# Fitting a nanobody to a mixed polar and hydrophobic site

How do you grip a surface where arginines, glutamates and histidines lie beside leucine, isoleucine and tryptophan? A binder has to cover the greasy side chains while offering partners to the polar groups it takes out of water. That is the problem posed by the strands and loops of our target, a bacterial transthyretin/hydroxyisourate hydrolase domain-containing protein.

Target sequence: MATISSHVLDAFHGCSASGIRVLCHRLSEDQKSEQVFEVKANEEGRIVEEIDFTSSGENTFELVFFSDEYFREKLGESYAGRQIVPEVVIRLVLPDPEIRYHVPVIIGPHSNTFWWSE

Starting nanobody: EVQLVESGGGLVQPGGSLTLSCAASGSISRILDMAWYRQAPGKKRELVAEILDNGFAVYMDSVKGRFTISRDNAKNSVYLQMNSLRAEDTAVYYCAADPLNSPPDNLLHWGQGTLVTVSS

Predicted structure:
């Protein structure tokens, strides 16, 4: 099995994005999706989920971070400006079903950055 | 087993400085994230600063410009330079690390903590 882990940091408040909702789905050749997991990040802004696939099978996934939902909950009436980014979506093609993929994400209300570590 | 040992805490006057150090030892592969958290009495543990494996650093707002995090990957160590200390910085400071070889049910490892007290 592979492991997908992430660490979500809130650059606007300088803290971990505790409780942000994260969804993962698998994509087929025709871009139809199958939900693999949906979790909330822990108090440290982290997720860790095991996923099962084969390197010869469907190995394209999308991680969806519901950043607008997170910032609306945290900022409430202070959340100003036009929002055009309801979530951050990261598409991954995973070559090895037996390793850990760590995908940290830094979010702001209007910006984000991600990378992966091996 | 991964072990984290903090050092450098102590009593300091407001406006003073301290350097915290943390070294990781044991069965360690590459460390992905290294961080400092703190916990004051009656409060939740909160992130102070974090340095990621690509060198990017994140700081809580109240310490920006005063604290600097750095790491030495060859020594599996992380440091926190704390300047212009204030009474509100009084807390137990915990080192945390996420080694690549961590098992899925226990990714983040914690030290035992080092006390920083800022008072006249």
């Amino acid at each position: 099995m592979a492991t997908i882990s992430s660490h979500v940091l809130d650059a606007f408040h300088g803290c971990s994005a505790s409780g942000i909702r994260v969804l993962c789905h698998r994509l087929s050749e025709d871009q139809k999706s199958e939900q693999v997991f949906e979790v909330k990040a822990n108090e440290e802004g982290r997720i860790v989920e095991e996923i099962d696939f084969t390197s010869s099978g469907e190995n394209t996934f999308e991680l969806v971070f519901f950043s607008d939902e997170y910032f609306r909950e945290k900022l409430g009436e202070s959340y100003a400006g036009r929002q055009i980014v309801p979530e951050v979506v990261i598409r991954l093609v995973l070559p090895d079903p037996e390793i850990r993929y760590h995908v940290p994400v830094i979010i702001g209300p209007h910006s984000n950055t991600f990378w992966w570590s091996e | 087993e991964v072990q984290l040992v903090e050092s450098g805490g102590g009593l300091v006057q407001p406006g003073g400085s301290l350097t915290l150090s943390c070294a990781a030892s044991g069965s360690i592969s590459r460390i992905l994230d290294m961080a400092w958290y703190r916990q004051a009495p009656g409060k939740k543990r909160e992130l102070v600063a974090e340095i990621l494996d690509n060198g990017f650093a994140v700081y809580m707002d109240s310490v920006k410009g005063r604290f600097t995090i750095s790491r030495d990957n060859a020594k599996n160590s992380v440091y926190l330079q704390m300047n212009s200390l204030r009474a509100e910085d009084t807390a137990v400071y915990y080192c945390a690390a996420d080694p690549l070889n961590s098992p899925p049910d226990n990714l983040l490892h914690w030290g035992q903590g080092t006390l920083v007290t800022v008072s006249s």

All structures and binding outcomes here are computed, not measured. Residues are numbered sequentially along each chain, without an antibody numbering scheme. Every substitution is in the binder, whose three binding loops are CDR1, CDR2 and CDR3.

## Round 1

Would Leu32Ser with Tyr59Gln compromise the binder's hold on the target? Yes, the predicted hold loosens.

Leu32 in CDR1 rests against target His102, while Tyr59 in CDR2 only grazes target Gly14. The variant has no reliable modelled pose. Losing leucine's hydrophobic cover is a plausible cause, though the two substitutions cannot be separated.

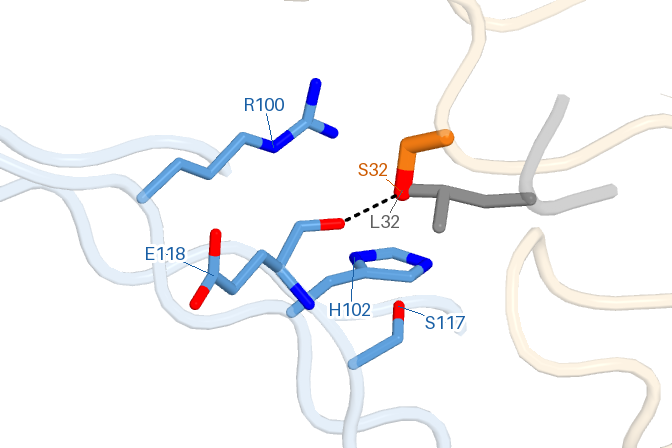
Leu32Ser near target Arg100, His102, Ser117 and Glu118, with the old side chain gray, the new one orange and target residues blue. Each close-up shows one of several predicted models, with close polar atoms joined by dashes; the discussion ignores those that don't recur across predictions.

## Round 2

Would Arg30Glu be a gain or a loss for binding? A predicted loss.

Arg30 in CDR1 hydrogen-bonds to the backbone of target Glu118. Glutamate cannot donate that bond and brings negative charge toward an acidic residue. Repulsion is only an inference, because the variant's placement is uncertain.

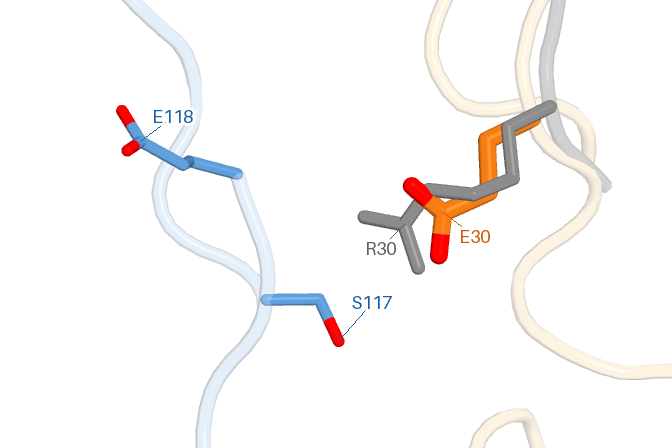
Arg30Glu beside target Ser117 and Glu118.

## Round 3

Suppose Arg30Asn and Leu52Phe enter together. What happens to binding? It is expected to weaken.

Asparagine may be too short for arginine's bond to the target Glu118 backbone. In CDR2, Leu52 lies against target Leu9 and Trp115, where a rigid ring may fit poorly. No dependable pose emerges to test either idea.

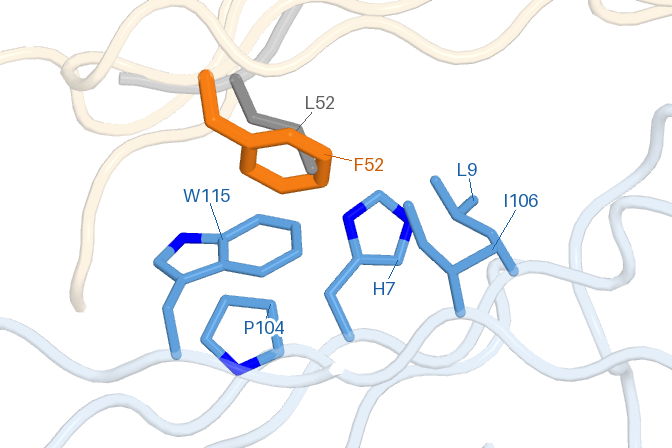
Leu52Phe among target His7, Leu9, Pro104, Ile106 and Trp115.

## Round 4

Does the variant with Arg30Lys and Asp33Thr gain or lose affinity? It gains predicted affinity and becomes the running best.

Lys30 settles against target Ser117, replacing arginine's bond to the Glu118 backbone. Also in CDR1, Asp33 hydrogen-bonds to target His7 and His102 and forms a salt bridge with Arg46; Thr33 hydrogen-bonds to His7 and Arg46. Binder Glu50 loses its own salt bridge to Arg46 too. Fewer charge pairs can evidently suit this site, perhaps because neutral threonine costs less to bury.

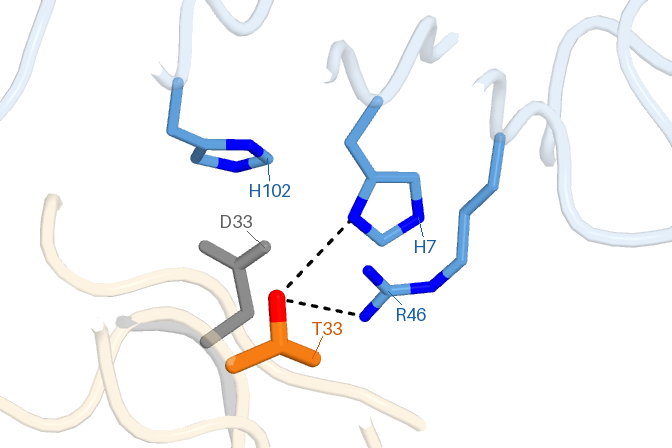
Asp33Thr with target His7, Arg46 and His102.

## Round 5

For binding, is Asn54Phe an upgrade or a downgrade? A large downgrade in the prediction.

Asn54 in CDR2 leans on target Trp115. Phenylalanine might seem a natural partner for tryptophan, yet the variant cannot be placed with confidence. The ring may be too bulky, or the loop may need a backbone shape that asparagine adopts more easily.

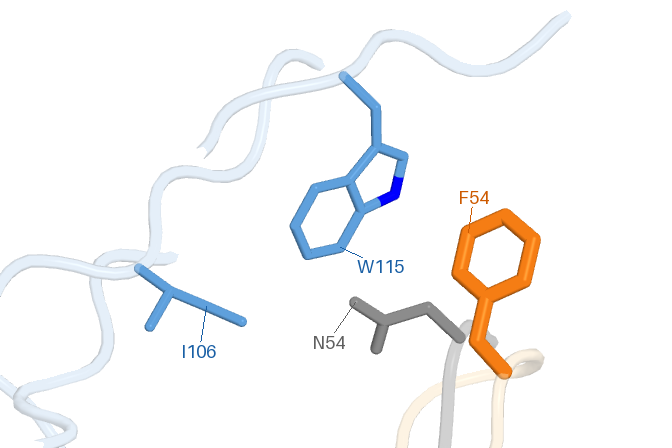
Asn54Phe beside target Ile106 and Trp115.

## Round 6

True or false: would Pro104Leu outperform the running best? False, the two are predicted to roughly tie, so proline stays.

Binder Pro104 in CDR3 skims target Thr3, Val48 and Glu50, and leucine makes fuller contact with them. Extra contact alone, then, need not bring a benefit.

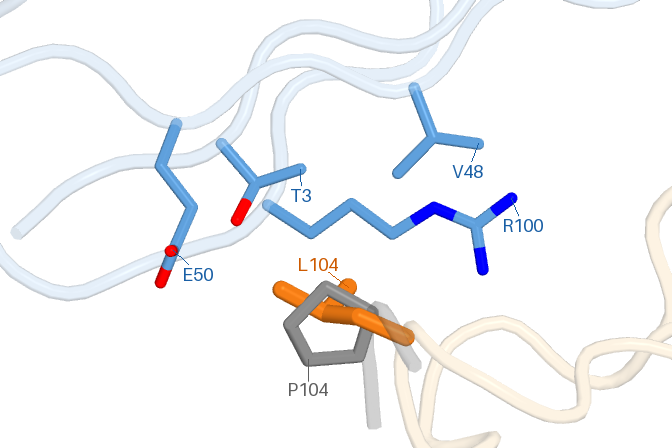
Pro104Leu near target Thr3, Val48, Glu50 and Arg100.

## Round 7

Is Val58Thr likely to compromise the hold? No, the modelled hold tightens, and Thr58 is carried forward.

Val58 in CDR2 touches target Gly14 and Cys15; threonine keeps both and also reaches Leu9. The side chains are nearly the same shape, so that small shift is a thin explanation. A hydroxyl in place of a methyl may better suit the nearby target backbone, although no new hydrogen bond appears.

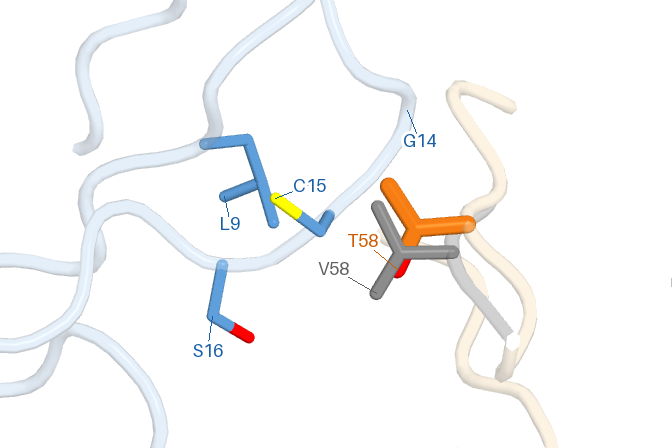
Val58Thr with target Leu9, Gly14, Cys15 and Ser16.

## Round 8

Would Asp98Trp with Leu108Tyr be a gain or a loss? A large loss in computed binding.

In CDR3, Asp98 forms salt bridges with target Arg46 and Arg100, while Leu108 just brushes target Glu44 and Arg46. The variant finds no convincing pose. Replacing a compact acid with a large neutral ring is the likelier cause, but tyrosine may contribute.

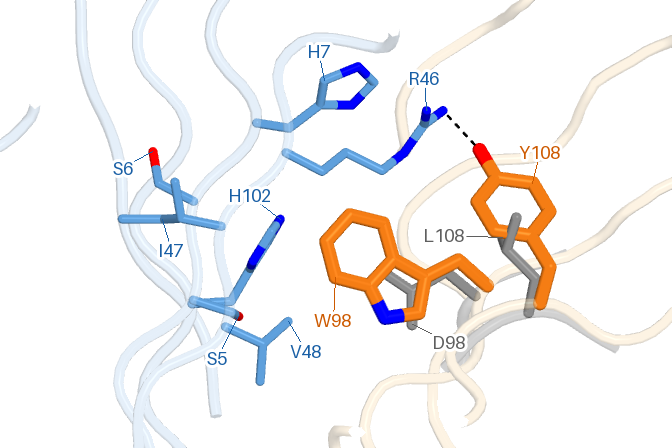
Asp98Trp and Leu108Tyr near target His7, Arg46, Val48 and His102.

## Round 9

Suppose Pro99Ala and Leu107Ile are introduced into CDR3. What happens to binding? It is predicted to improve, and both join the running best.

Ala99 preserves proline's backbone hydrogen bond to target Arg100. Leu107 lies against target Val48 and Arg100, whereas Ile107 meets Val48 and Arg46. A freer backbone or a better-seated branched side chain could be responsible; neither is tested alone.

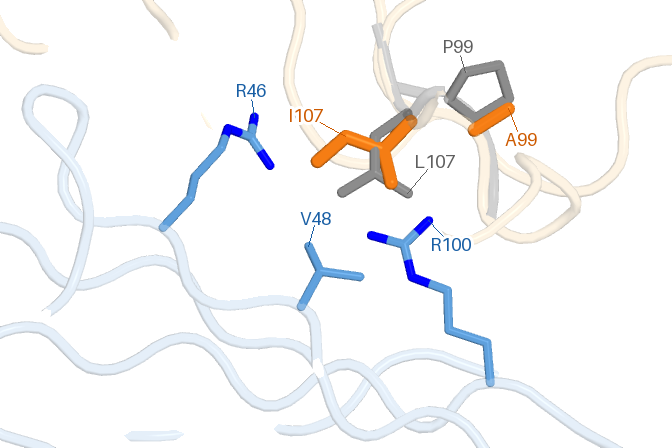
Leu107Ile and Pro99Ala with target Arg46, Val48 and Arg100.

## Round 10

Does combining Lys30Ile with Thr58Val gain or lose affinity? It loses predicted affinity.

Position 30 moves from target Ser117 to Glu118, now offering a hydrocarbon to an acid. Val58 retains target Gly14 and Cys15 and adds Leu9, which Thr58 no longer contacts in the running best. Reaching Leu9 is therefore no guarantee of success. Losing the hydroxyl fits round 7, though losing lysine may matter too.

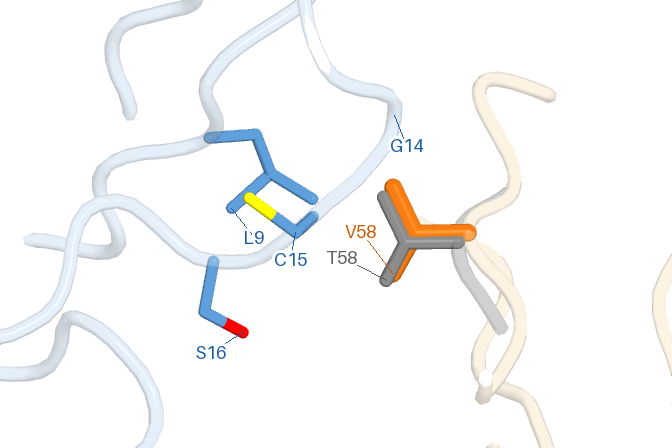
Thr58Val beside target Leu9, Gly14, Cys15 and Ser16.

## Round 11

Is Glu50Asn an upgrade or a downgrade for binding? A steep computed downgrade.

Binder Glu50 in CDR2 hydrogen-bonds to target His7 and Ser16. Asparagine is still polar, but it is shorter and uncharged, so it probably cannot serve both partners. The variant's own pose is unreliable.

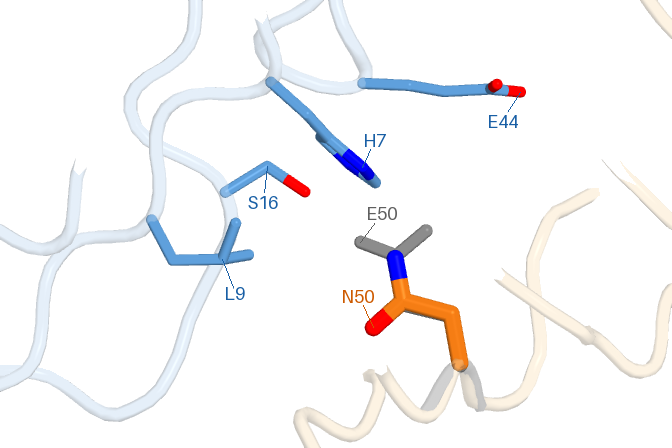
Glu50Asn, laid onto the earlier design's pose, near target His7, Leu9, Ser16 and Glu44.

## Round 12

True or false: would Glu50Tyr bind better than the running best? False, it is predicted to fall far behind.

Tyrosine has ample length to reach toward target His7 and Ser16, yet again no trustworthy pose results. With both a shorter and a larger neutral residue faring badly, glutamate's charge, its shape or both appear important.

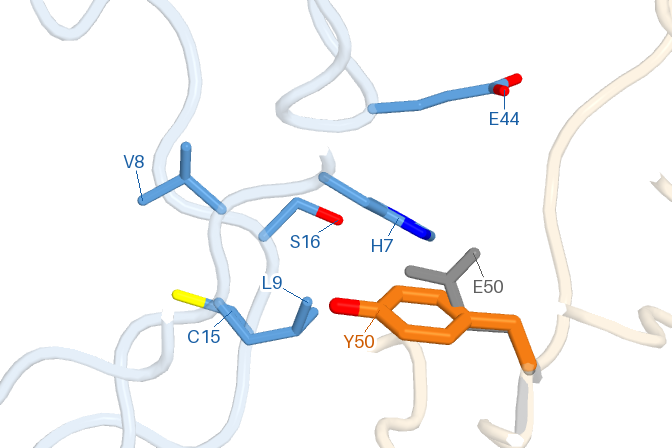
Glu50Tyr, overlaid on the earlier design's pose, near target His7, Leu9, Cys15, Ser16 and Glu44.

## Round 13

Would Asn54Asp with Leu100Pro compromise the hold? Yes, severely, according to the prediction.

Asn54 contacts target Trp115, and Leu100 in CDR3 rests on target Glu118. Aspartate adds charge beside an aromatic ring, while proline restricts the backbone and shortens the side chain. Either could hurt, and the new contacts cannot be reliably assigned.

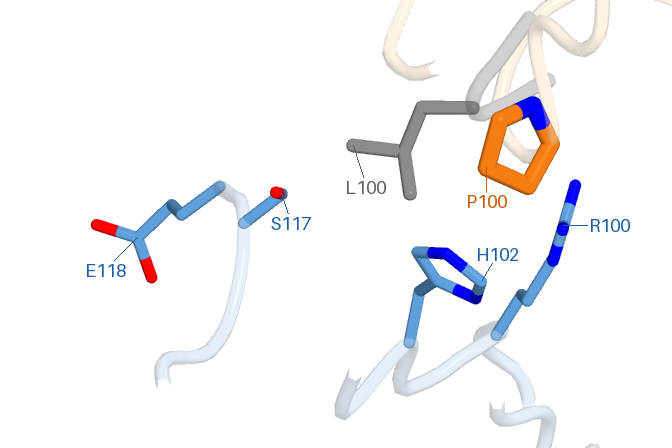
Leu100Pro, placed on the earlier design's pose, with target Arg100, His102, Ser117 and Glu118.

## Round 14

Would Lys30Tyr with Ile107Trp be a gain or a loss? A heavy loss in modelled binding.

Lys30 lies against target Ser117, and Ile107 against target Arg46 and Val48. Both become broad aromatic residues that may crowd their neighbors. Without a credible pose, crowding remains a guess.

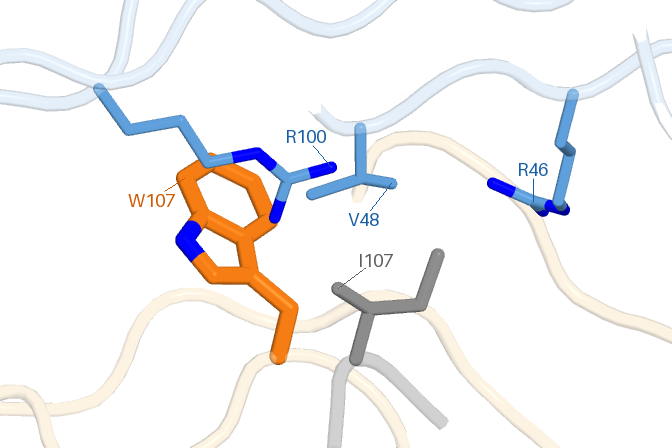
Ile107Trp, superimposed on the earlier design's pose, with target Arg46, Val48 and Arg100.

## Round 15

Suppose the binder takes Pro104Ala and Leu108Phe. What happens to binding? It is expected to weaken.

Binder position 104 trades contact with target Glu50 for Thr3. Phe108 presses on target Arg46, which leucine only grazes. Elsewhere, binder Thr33 gains a hydrogen bond to Arg46, and binder Leu52 meets target His7. These mostly added contacts do not explain the decline.

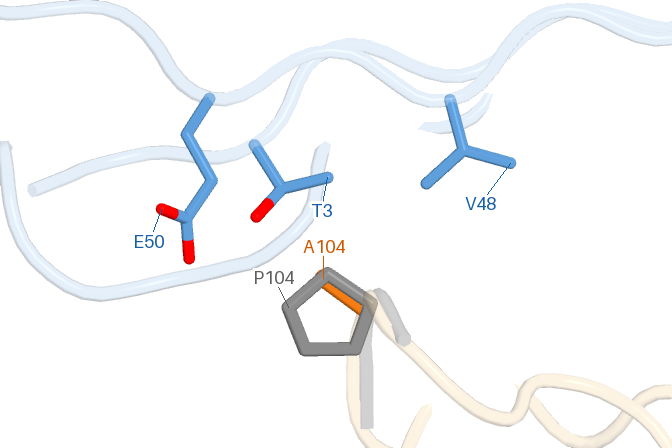
Pro104Ala near target Thr3, Val48 and Glu50.

## Round 16

Does the variant with Leu32Ile and Asp98Glu gain or lose affinity? It loses a great deal of predicted affinity.

Ile32 still touches target His102, and Glu98 keeps the salt bridges to target Arg46 and Arg100. The differences lie elsewhere: binder Thr33 loses its hydrogen bond and packing with target His7, binder Pro104 leaves target Glu50, and binder Leu100 picks up target Ser117. Altered branching or a longer acid may nudge the surrounding interface out of register.

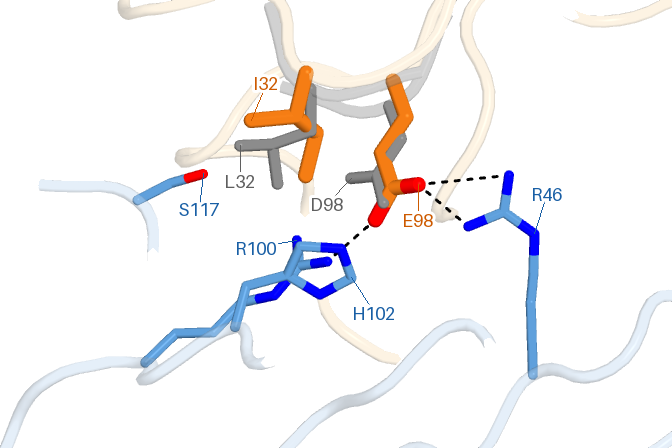
Asp98Glu and Leu32Ile with target Arg46, Arg100, His102 and Ser117.

## Round 17

Is Thr33Asp with Pro104Ser an upgrade or a downgrade? A downgrade in predicted binding.

Asp33 keeps the hydrogen bond to target His7 and adds a salt bridge to Arg46, but gives up threonine's packing against His7. Ser104 hydrogen-bonds to target Glu50, which proline simply touches. Target Ser117 gains a hydrogen bond with binder Lys30 and loses one with binder Asp53. The new polar contacts may not repay the cost of shedding water, echoing round 4, though neither round isolates position 33.

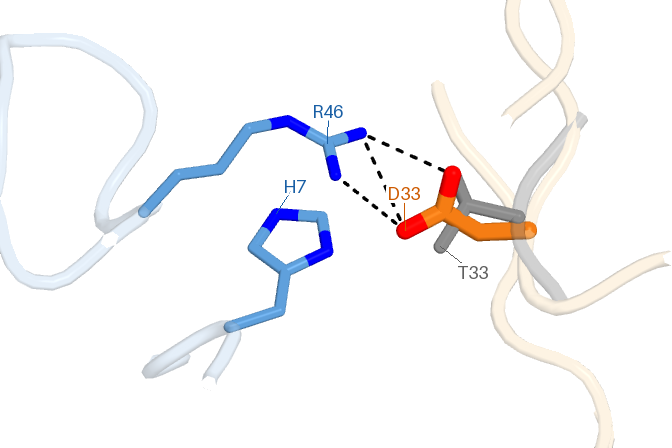
Thr33Asp beside target His7 and Arg46.

## What this target wants

The best design overall comes from round 9 and carries Arg30Lys, Asp33Thr, Val58Thr, Pro99Ala and Leu107Ile. It is predicted to bind far better than the start, with a confidently modelled interface.

Final sequence: EVQLVESGGGLVQPGGSLTLSCAASGSISKILTMAWYRQAPGKKRELVAEILDNGFATYMDSVKGRFTISRDNAKNSVYLQMNSLRAEDTAVYYCAADALNSPPDNILHWGQGTLVTVSS

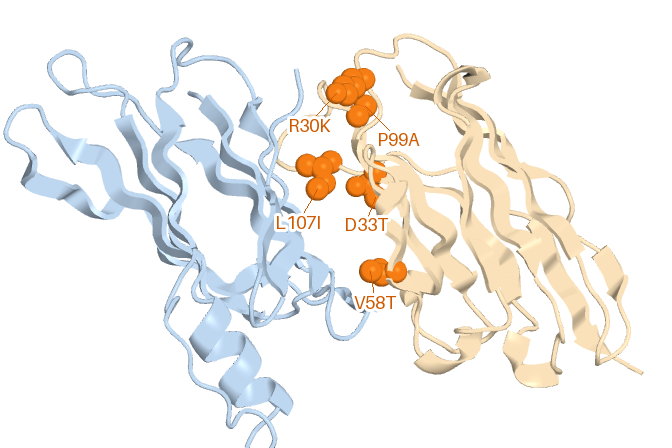
The final complex, with the target pale blue, the binder pale orange and side chains that differ from the start as orange spheres.

The predictions favor two precisely sized acids on the binder: Glu50 for target His7 and Ser16, and Asp98 for target Arg46 and Arg100. They also favor small polar residues, with Thr33 at target His7, Asn54 at Trp115 and Thr58 at Gly14 and Cys15. Single substitutions support the choices at 50, 54 and 58, while those at 33 and 98 rest on pairs.

Around these, the favored binder sets Leu32 against target His102, Leu52 against Leu9 and Trp115, and Ile107 against Arg46 and Val48. Its Lys30 lies by target Ser117, and Ala99 offers its backbone to target Arg100. Binder Tyr37, Asp53, Phe56 and Lys64 also make contact but are never varied.

The predictions argue against an acid at binder position 30, aromatic rings at 50 and 54, and, less certainly, extra bulk at 52, 98 and 107. On this surface they favor side chains that fit closely, and an added contact or salt bridge is no assurance of improvement.